# Side-chain preferences of a minibinder against a Clostridium DUF4397 protein

The target is a DUF4397 domain-containing protein from Clostridium.

Target sequence: MEQFNKSLPRVNTNIRILHANPTTSNIDVYINGSLLASNVGFGKISKYFTITPGEYNFQLYLTGTYDKPILSQDIQLIANANYTISLVTLSNNLFLFRLKDDNVPVTKSQAYLRFINLSHNSPLLTLSLPNNFILFNEVEYLETTSYYQLSPGIYNFEVLFASSDVTAKYIKNITLVGGKFYTIYILGVFNGKPVIGYLLTEDLI

Starting minibinder: MSEERKEVLFKYKGKKVLIRVYGLRVYVWKEDENKMERVEANEETISEILKRMDEYLKSKDKEKEAKKLLELYEKIKKENEQ

Predicted structure:
């Protein structure tokens, strides 16, 4: 029968956990009481998990504890969307930052790059190519940026502090593949520990 | 003079909102829009927002002061459009 060969639209959302708070030890993440991700350390990102859309209560525990969560927060997740849920600090309070991994119309002739500042005390950050070609200018902590289109290829990037001409980080030999989406996250503590660094991710379309 | 971030995170009509001032810029993140927007301002406008943020922190009527903060931001945003 023809109807058996046509599936109903699948209604899914995908989420992953990024531990971006430099002063919190490894965490276990529960959603609606069920363990989602365990032992996630600073600077680490989980794989994507496929779940049904809805409102979820996220509870985070320090790994190896289970008597009291360090954070409880309700997060709405919509259908046909992908999210990176980051543990961050806001005015010395723990906070789950919900970043929707939005897509744009996809073509295999272009790669897609996003730049996100998760370093709570850094100056504004600029991501550039050599020759002063600015890709993302003066990006603030937790500021949501859009994907920038680049030809596929191998890239060297420079991260600059906007308040000076000092290069914060060189990011070398990064291959961007056509039709794929990437994010460079900046993590760490300006003039502190752990030092400013980066995490490159491939994002689910 | 050093630039220092000043920010508040609050609920307004059941949704989380973050407002941040850094230099001559105002940033707003709203939970339901899932984007942090920024607008440029001048020193006078920055002083007014900082005052409103202080009033929010001191106020017993958080909802009222949150509304004033958001209205001020929307006014600045509209003024920055063509």
């Amino acid at each position: 029968m023809e109807q058996f060969n046509k599936s109903l639209p699948r209604v899914n959302t995908n989420i992953r956990i990024l531990h971006a708070n430099p002063t919190t030890s490894n965490i276990d993440v529960y959603i609606n009481g069920s363990l989602l991700a365990s032992n996630v350390g600073f600077g680490k990102i989980s794989k994507y998990f496929t779940i049904t859309p809805g409102e979820y209560n996220f509870q985070l525990y320090l790994t190896g504890t289970y008597d009291k969560p360090i954070l409880s927060q309700d997060i709405q997740l919509i259908a046909n969307a992908n999210y990176t849920i980051s543990l961050v600090t806001l005015s010395n309070n723990l906070f789950l930052f919900r970043l929707k991994d939005d897509n744009v119309p996809v073509t295999k002739s272009q790669a897609y790059l996003r730049f996100i500042n998760l370093s709570h005390n850094s100056p504004l950050l600029t991501l550039s190519l050599p020759n002063n070609f600015i890709l993302f200018n003066e990006v603030e902590y937790l500021e949501t940026t859009s994907y920038y289109q680049l030809s596929p290829g191998i890239y060297n990037f420079e991260v600059l502090f906007a308040s000076s001409d000092v290069t914060a980080k060189y990011i070398k030999n990064i291959t961007l593949v056509g039709g794929k989406f990437y994010t460079i996250y900046i993590l760490g503590v300006f003039n502190g520990k752990p030092v400013i660094g980066y995490l490159l991710t491939e994002d689910l379309i | 003079m050093s630039e220092e971030r000043k920010e508040v995170l609050f609920k307004y009509k059941g949704k989380k909102v973050l407002i941040r001032v850094y230099g001559l810029r105002v940033y707003v993140w709203k939970e339901d829009e899932n984007k942090m927007e920024r607008v440029e301002a001048n020193e006078e406008t920055i002083s007014e927002i900082l005052k409103r943020m202080d009033e929010y922190l001191k106020s017993k009527d958080k909802e009222k002061e949150a509304k004033k903060l958001l209205e001020l931001y929307e006014k600045i945003k509209k003024e920055n459009e063509q």

All structures here are computed, and every effect on binding is a judgement drawn from a model's assessment of the interface rather than a measurement.

## The binder's first strand and the loop beside target R98

The first design changes E to R at position 7, on the binder's first strand, and is predicted to weaken binding. E7 rests against target S91 and hydrogen-bonds to its backbone, whereas R7 finds no lasting partner, probably because arginine cannot accept that bond. The pose shifts: binder Y27 and W29 gain contacts, but binder R5 loses its hold on target S122 and E140. The starting design remains the running best.

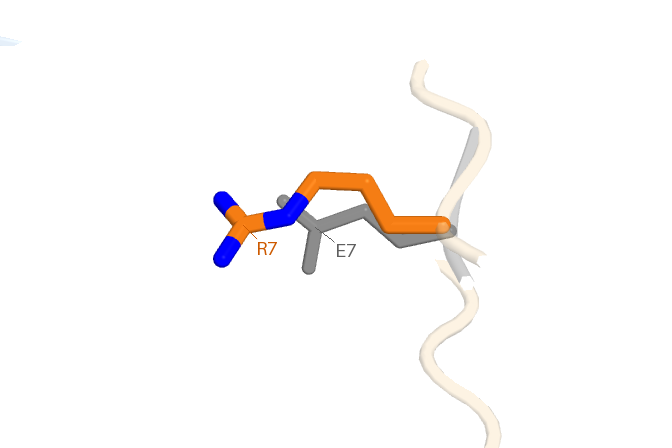
E to R at position 7, with the old binder laid onto the new pose; close-ups show old side chains in gray, new ones in orange and target residues in blue, though none is near enough to draw here. Throughout, dashed lines are the polar contacts of just the one model drawn; a bond that most other predictions lack is treated as absent in the text.

With N to G at position 34, in a binder loop, predicted affinity is much higher. N34 only grazes target R98, and G34 only grazes F97 and R98, so the contacts do not explain the gain. Glycine tolerates backbone angles that other residues resist and may let the loop settle more comfortably. This design becomes the running best, and G34 is carried forward.

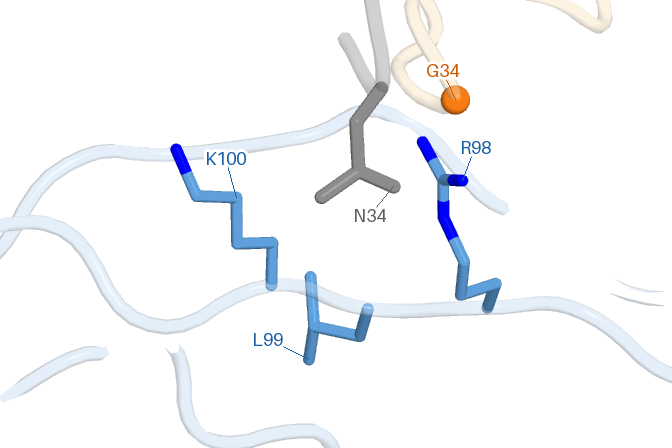
N to G at position 34, with target R98, L99 and K100.

## The central strands and the contact with target S91

Combining Y to H at position 22 with Y to I at position 27, on the second and third strands, is expected to hurt considerably. H22 keeps the tyrosine's contacts with target L124 and E140 and adds a hydrogen bond to E140, which I27 also still touches. Elsewhere, binder R5 leaves E140 and gains contacts with target H120 and N121, while binder E33 and K35 lose target R98 and T144, respectively. Smaller side chains may support the interface less well, but neither mutation can be singled out, and both are dropped.

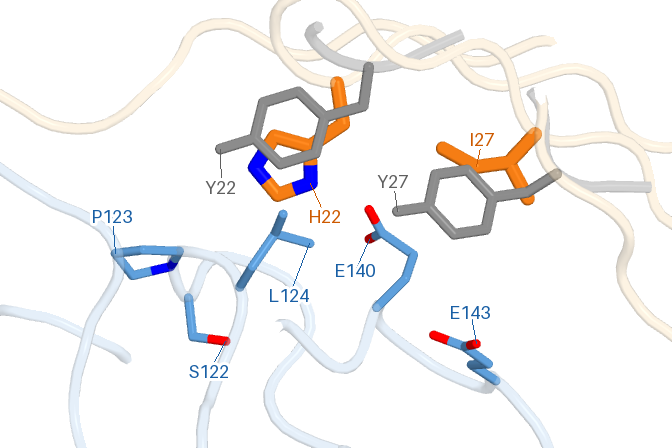
Y to H at position 22 and Y to I at position 27, with target S122, P123, L124, E140 and E143.

For R to E at position 20, on the second strand, the predicted effect is strongly negative. R20 forms a salt bridge with target E140 and a hydrogen bond to the backbone of Y141. With glutamate, the model cannot place the binder reliably. Reversing the charge presumably turns attraction into repulsion and also removes a hydrogen-bond donor, so R20 stays.

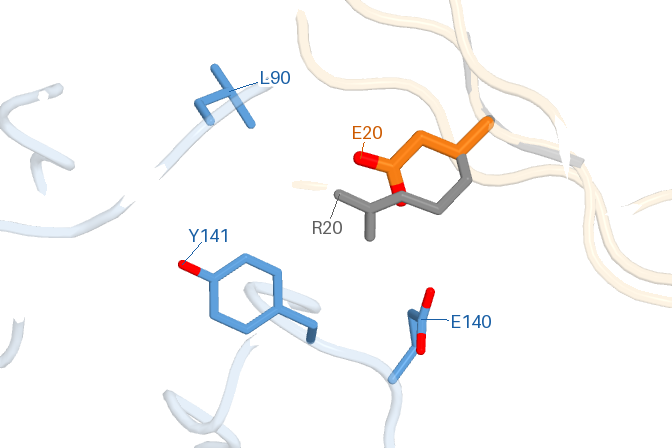
R to E at position 20, laid onto the earlier pose, with target L90, E140 and Y141.

The modelled interaction gets much weaker with E to D at position 7. In the running best, E7 hydrogen-bonds to both the backbone and the side chain of target S91, but D7 hardly reaches that residue. Aspartate has the same charge and is one carbon shorter. Together with the arginine result, this suggests that the site needs an acceptor with glutamate's reach, and E7 is retained.

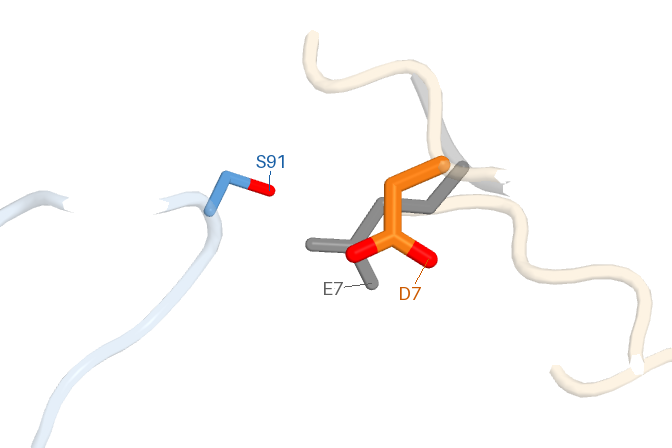
E to D at position 7, with target S91.

## The surface from target E138 to T144

Changing M to Q at position 36, in the binder loop, is predicted to weaken binding sharply. M36 lies against target L142 and E143, and its backbone hydrogen-bonds with T144. Q36 keeps the first two neighbours and bonds to the L142 backbone, but loses the link to T144. Binder R20 gains contact with target E140, while binder R38 loses its bond to target N137. The polar amide may pull the loop from a position that greasy methionine supports, and the mutation is discarded.

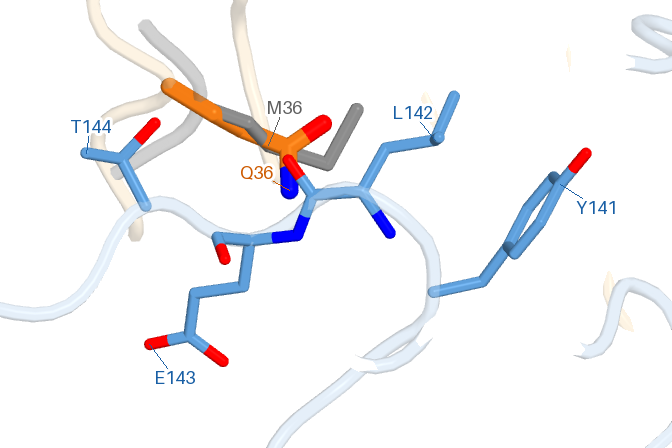
M to Q at position 36, with target Y141, L142, E143 and T144.

Predicted affinity is far lower when R to E at position 20 is paired with Y to F at position 27. F27 touches target E140 as tyrosine does. E20 gives up the salt bridge and the bond to target Y141, and sets its negative charge right beside E140. Since E20 alone is already predicted to be very damaging, it could account for the result, leaving the effect of phenylalanine unknown. Neither is kept.

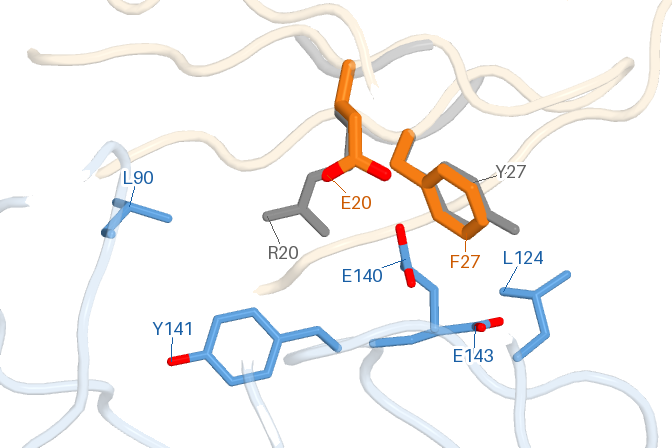
R to E at position 20 and Y to F at position 27, with target L90, L124, E140, Y141 and E143.

A design with Y to L at position 22 and R to L at position 25 is expected to hurt binding badly. In the running best, Y22 sits against target L124 and E140, and R25, on the third strand, forms a salt bridge with target E138. The double mutant has no trustworthy pose from which to read new contacts. Leucines seem poor partners for this acidic surface, although their separate effects are unresolved, and both are set aside.

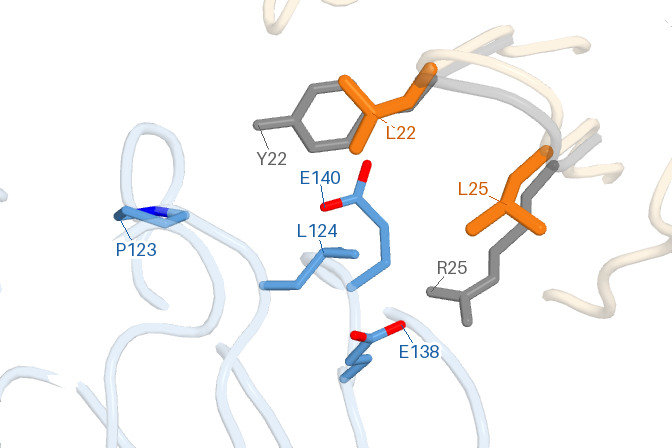
Y to L at position 22 and R to L at position 25, with target P123, L124, E138 and E140.

After K to Y at position 35, predicted affinity is essentially unchanged. Both side chains lean from the binder loop onto target T144, suggesting that this contact does not require a positive charge. The running best keeps K35.

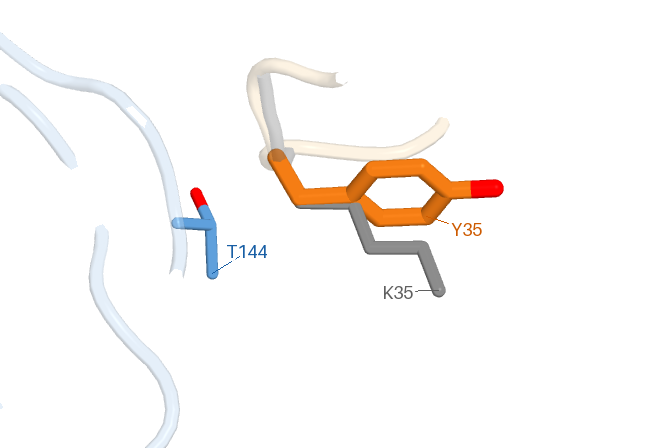
K to Y at position 35, with target T144.

On its own, Y to L at position 27 has a negative predicted effect. L27 still meets target E140 and also touches E143, while binder R25 trades its close packing with target E138 for contact with L124. The flat ring may fit here better than a branched chain, a reading compatible with the earlier pairs, so Y27 remains.

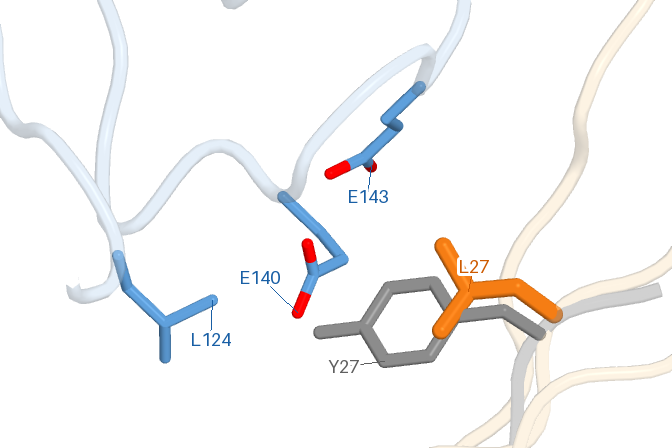
Y to L at position 27, with target L124, E140 and E143.

## Contacts across the binder's sheet and loop

The mutation L to G at position 9, on the first strand, makes the modelled interaction much weaker. L9 merely brushes target S91, yet without it no dependable pose emerges. So light a contact hardly explains the loss. More plausibly, glycine destabilizes the strand that presents E7, and L9 is therefore kept.

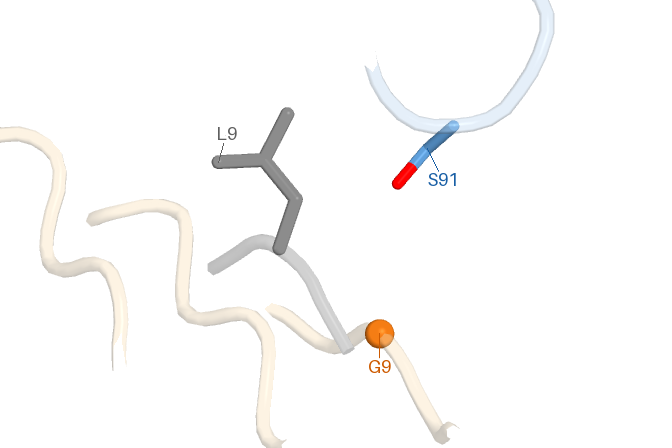
L to G at position 9, with target S91.

Two loop mutations, E to A at position 33 and K to R at position 35, are together predicted to weaken binding. The backbone of E33 hydrogen-bonds to target R98, which A33 scarcely contacts. R35 still rests on target T144, and binder R38 loses its close packing with target E143. The lost bond is a plausible cause, given that position 35 tolerates tyrosine, but the pair does not isolate it. Neither mutation is carried forward.

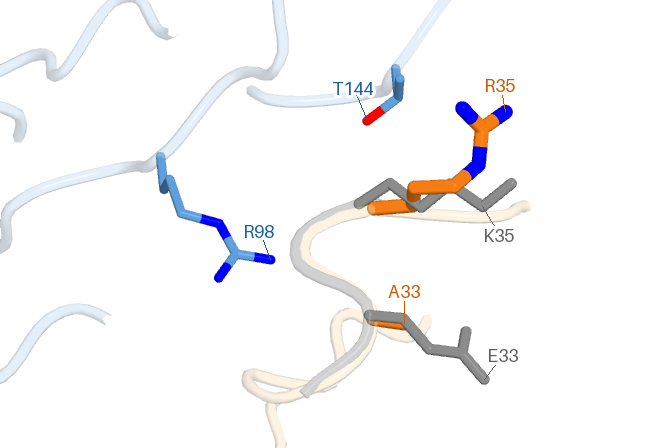
E to A at position 33 and K to R at position 35, with target R98 and T144.

R to K at position 38, on the fourth strand, is expected to make little difference. K38 preserves the packing and salt bridge with target E143 but lacks arginine's hydrogen bonds to the backbone of N137 and E138. The charge pairing thus appears to matter more than those bonds. The running best keeps R38.

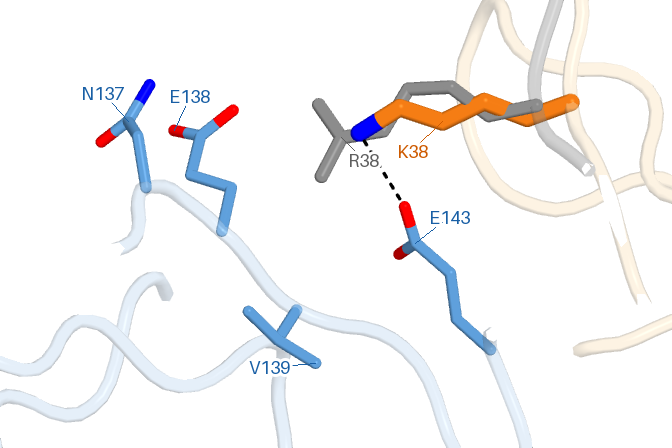
R to K at position 38, with target N137, E138, V139 and E143.

With L to T at position 18 and D to Q at position 32, the predicted effect is severely negative. L18, on the second strand, makes a hydrophobic contact with target L90, whereas D32, in the loop, only skims target R98. The model is unsure where the mutant sits. Small, polar threonine may cover L90 poorly, but the loop mutation could also contribute, and both are dropped.

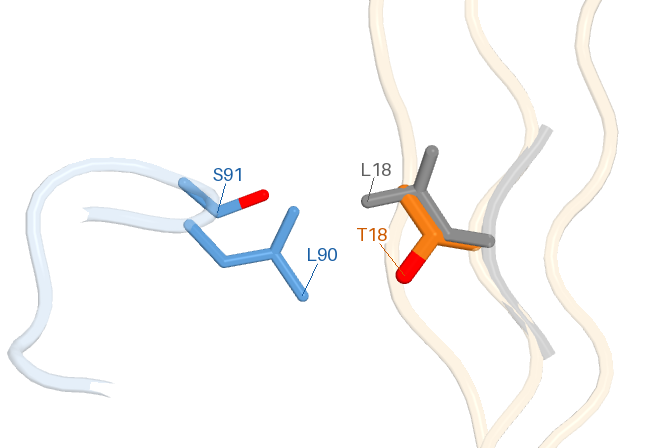
L to T at position 18, laid onto the earlier pose, with target L90 and S91.

Pairing Y to R at position 22 with V to F at position 39 is predicted to strengthen binding. R22 keeps the contact with target L124 and forms a salt bridge with E140. Its long chain and charged tip seem to suit these neighbours in a way that histidine and leucine may not. Binder R20 now lies against E140, while binder R5 leaves target E140 and S122 to bond with the H120 backbone. Position 39, on the fourth strand, has no persistent target contact before or after. The salt bridge is the likelier explanation, but an indirect effect of F39 cannot be excluded. Both mutations enter the running best.

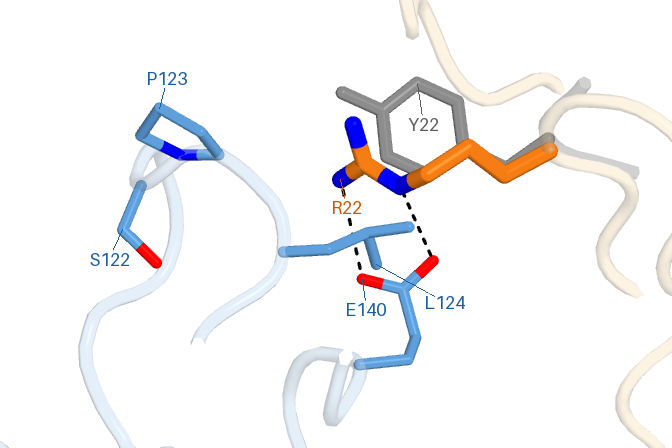
Y to R at position 22, with target S122, P123, L124 and E140.

## What the target asks of a binder

The best design overall carries G34, R22 and F39. Its interface is modelled with confidence, and its predicted affinity is much higher than that of the starting design.

Final sequence: MSEERKEVLFKYKGKKVLIRVRGLRVYVWKEDEGKMERFEANEETISEILKRMDEYLKSKDKEKEAKKLLELYEKIKKENEQ

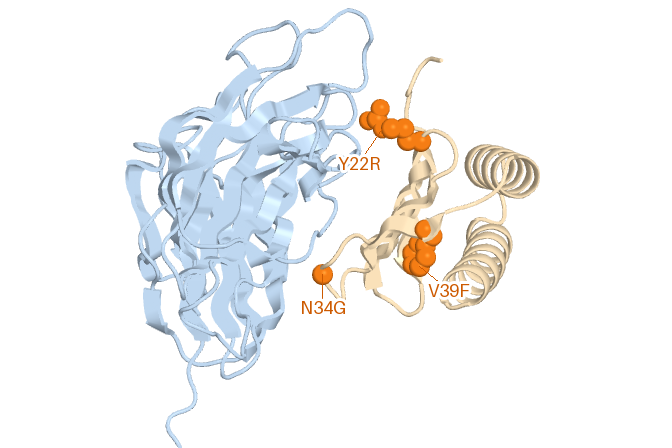
The whole final complex, with the target in pale blue, the binder in pale orange and side chains that differ from the start as orange spheres.

The predictions favor positive side chains facing the target's E138, E140 and E143: arginine at binder positions 20, 22 and 25, and arginine or lysine at 38. The evidence for 22 and 25 comes only from paired mutations. Binder L18 and W29 supply hydrophobic cover for target L90, F95 and F97, although L18 is changed only in a pair and W29 never. Near target S91, the predictions favor glutamate at 7 and leucine at 9, and beside target E140, tyrosine at 27. The loop does best with glycine at 34, methionine at 36 and its backbone bonds to target R98 and T144 intact, while 35 accepts lysine or tyrosine.

The changes to avoid, according to the predictions, are a negative charge at 20, a shorter or positive side chain at 7, glycine at 9, leucine at 27 and glutamine at 36.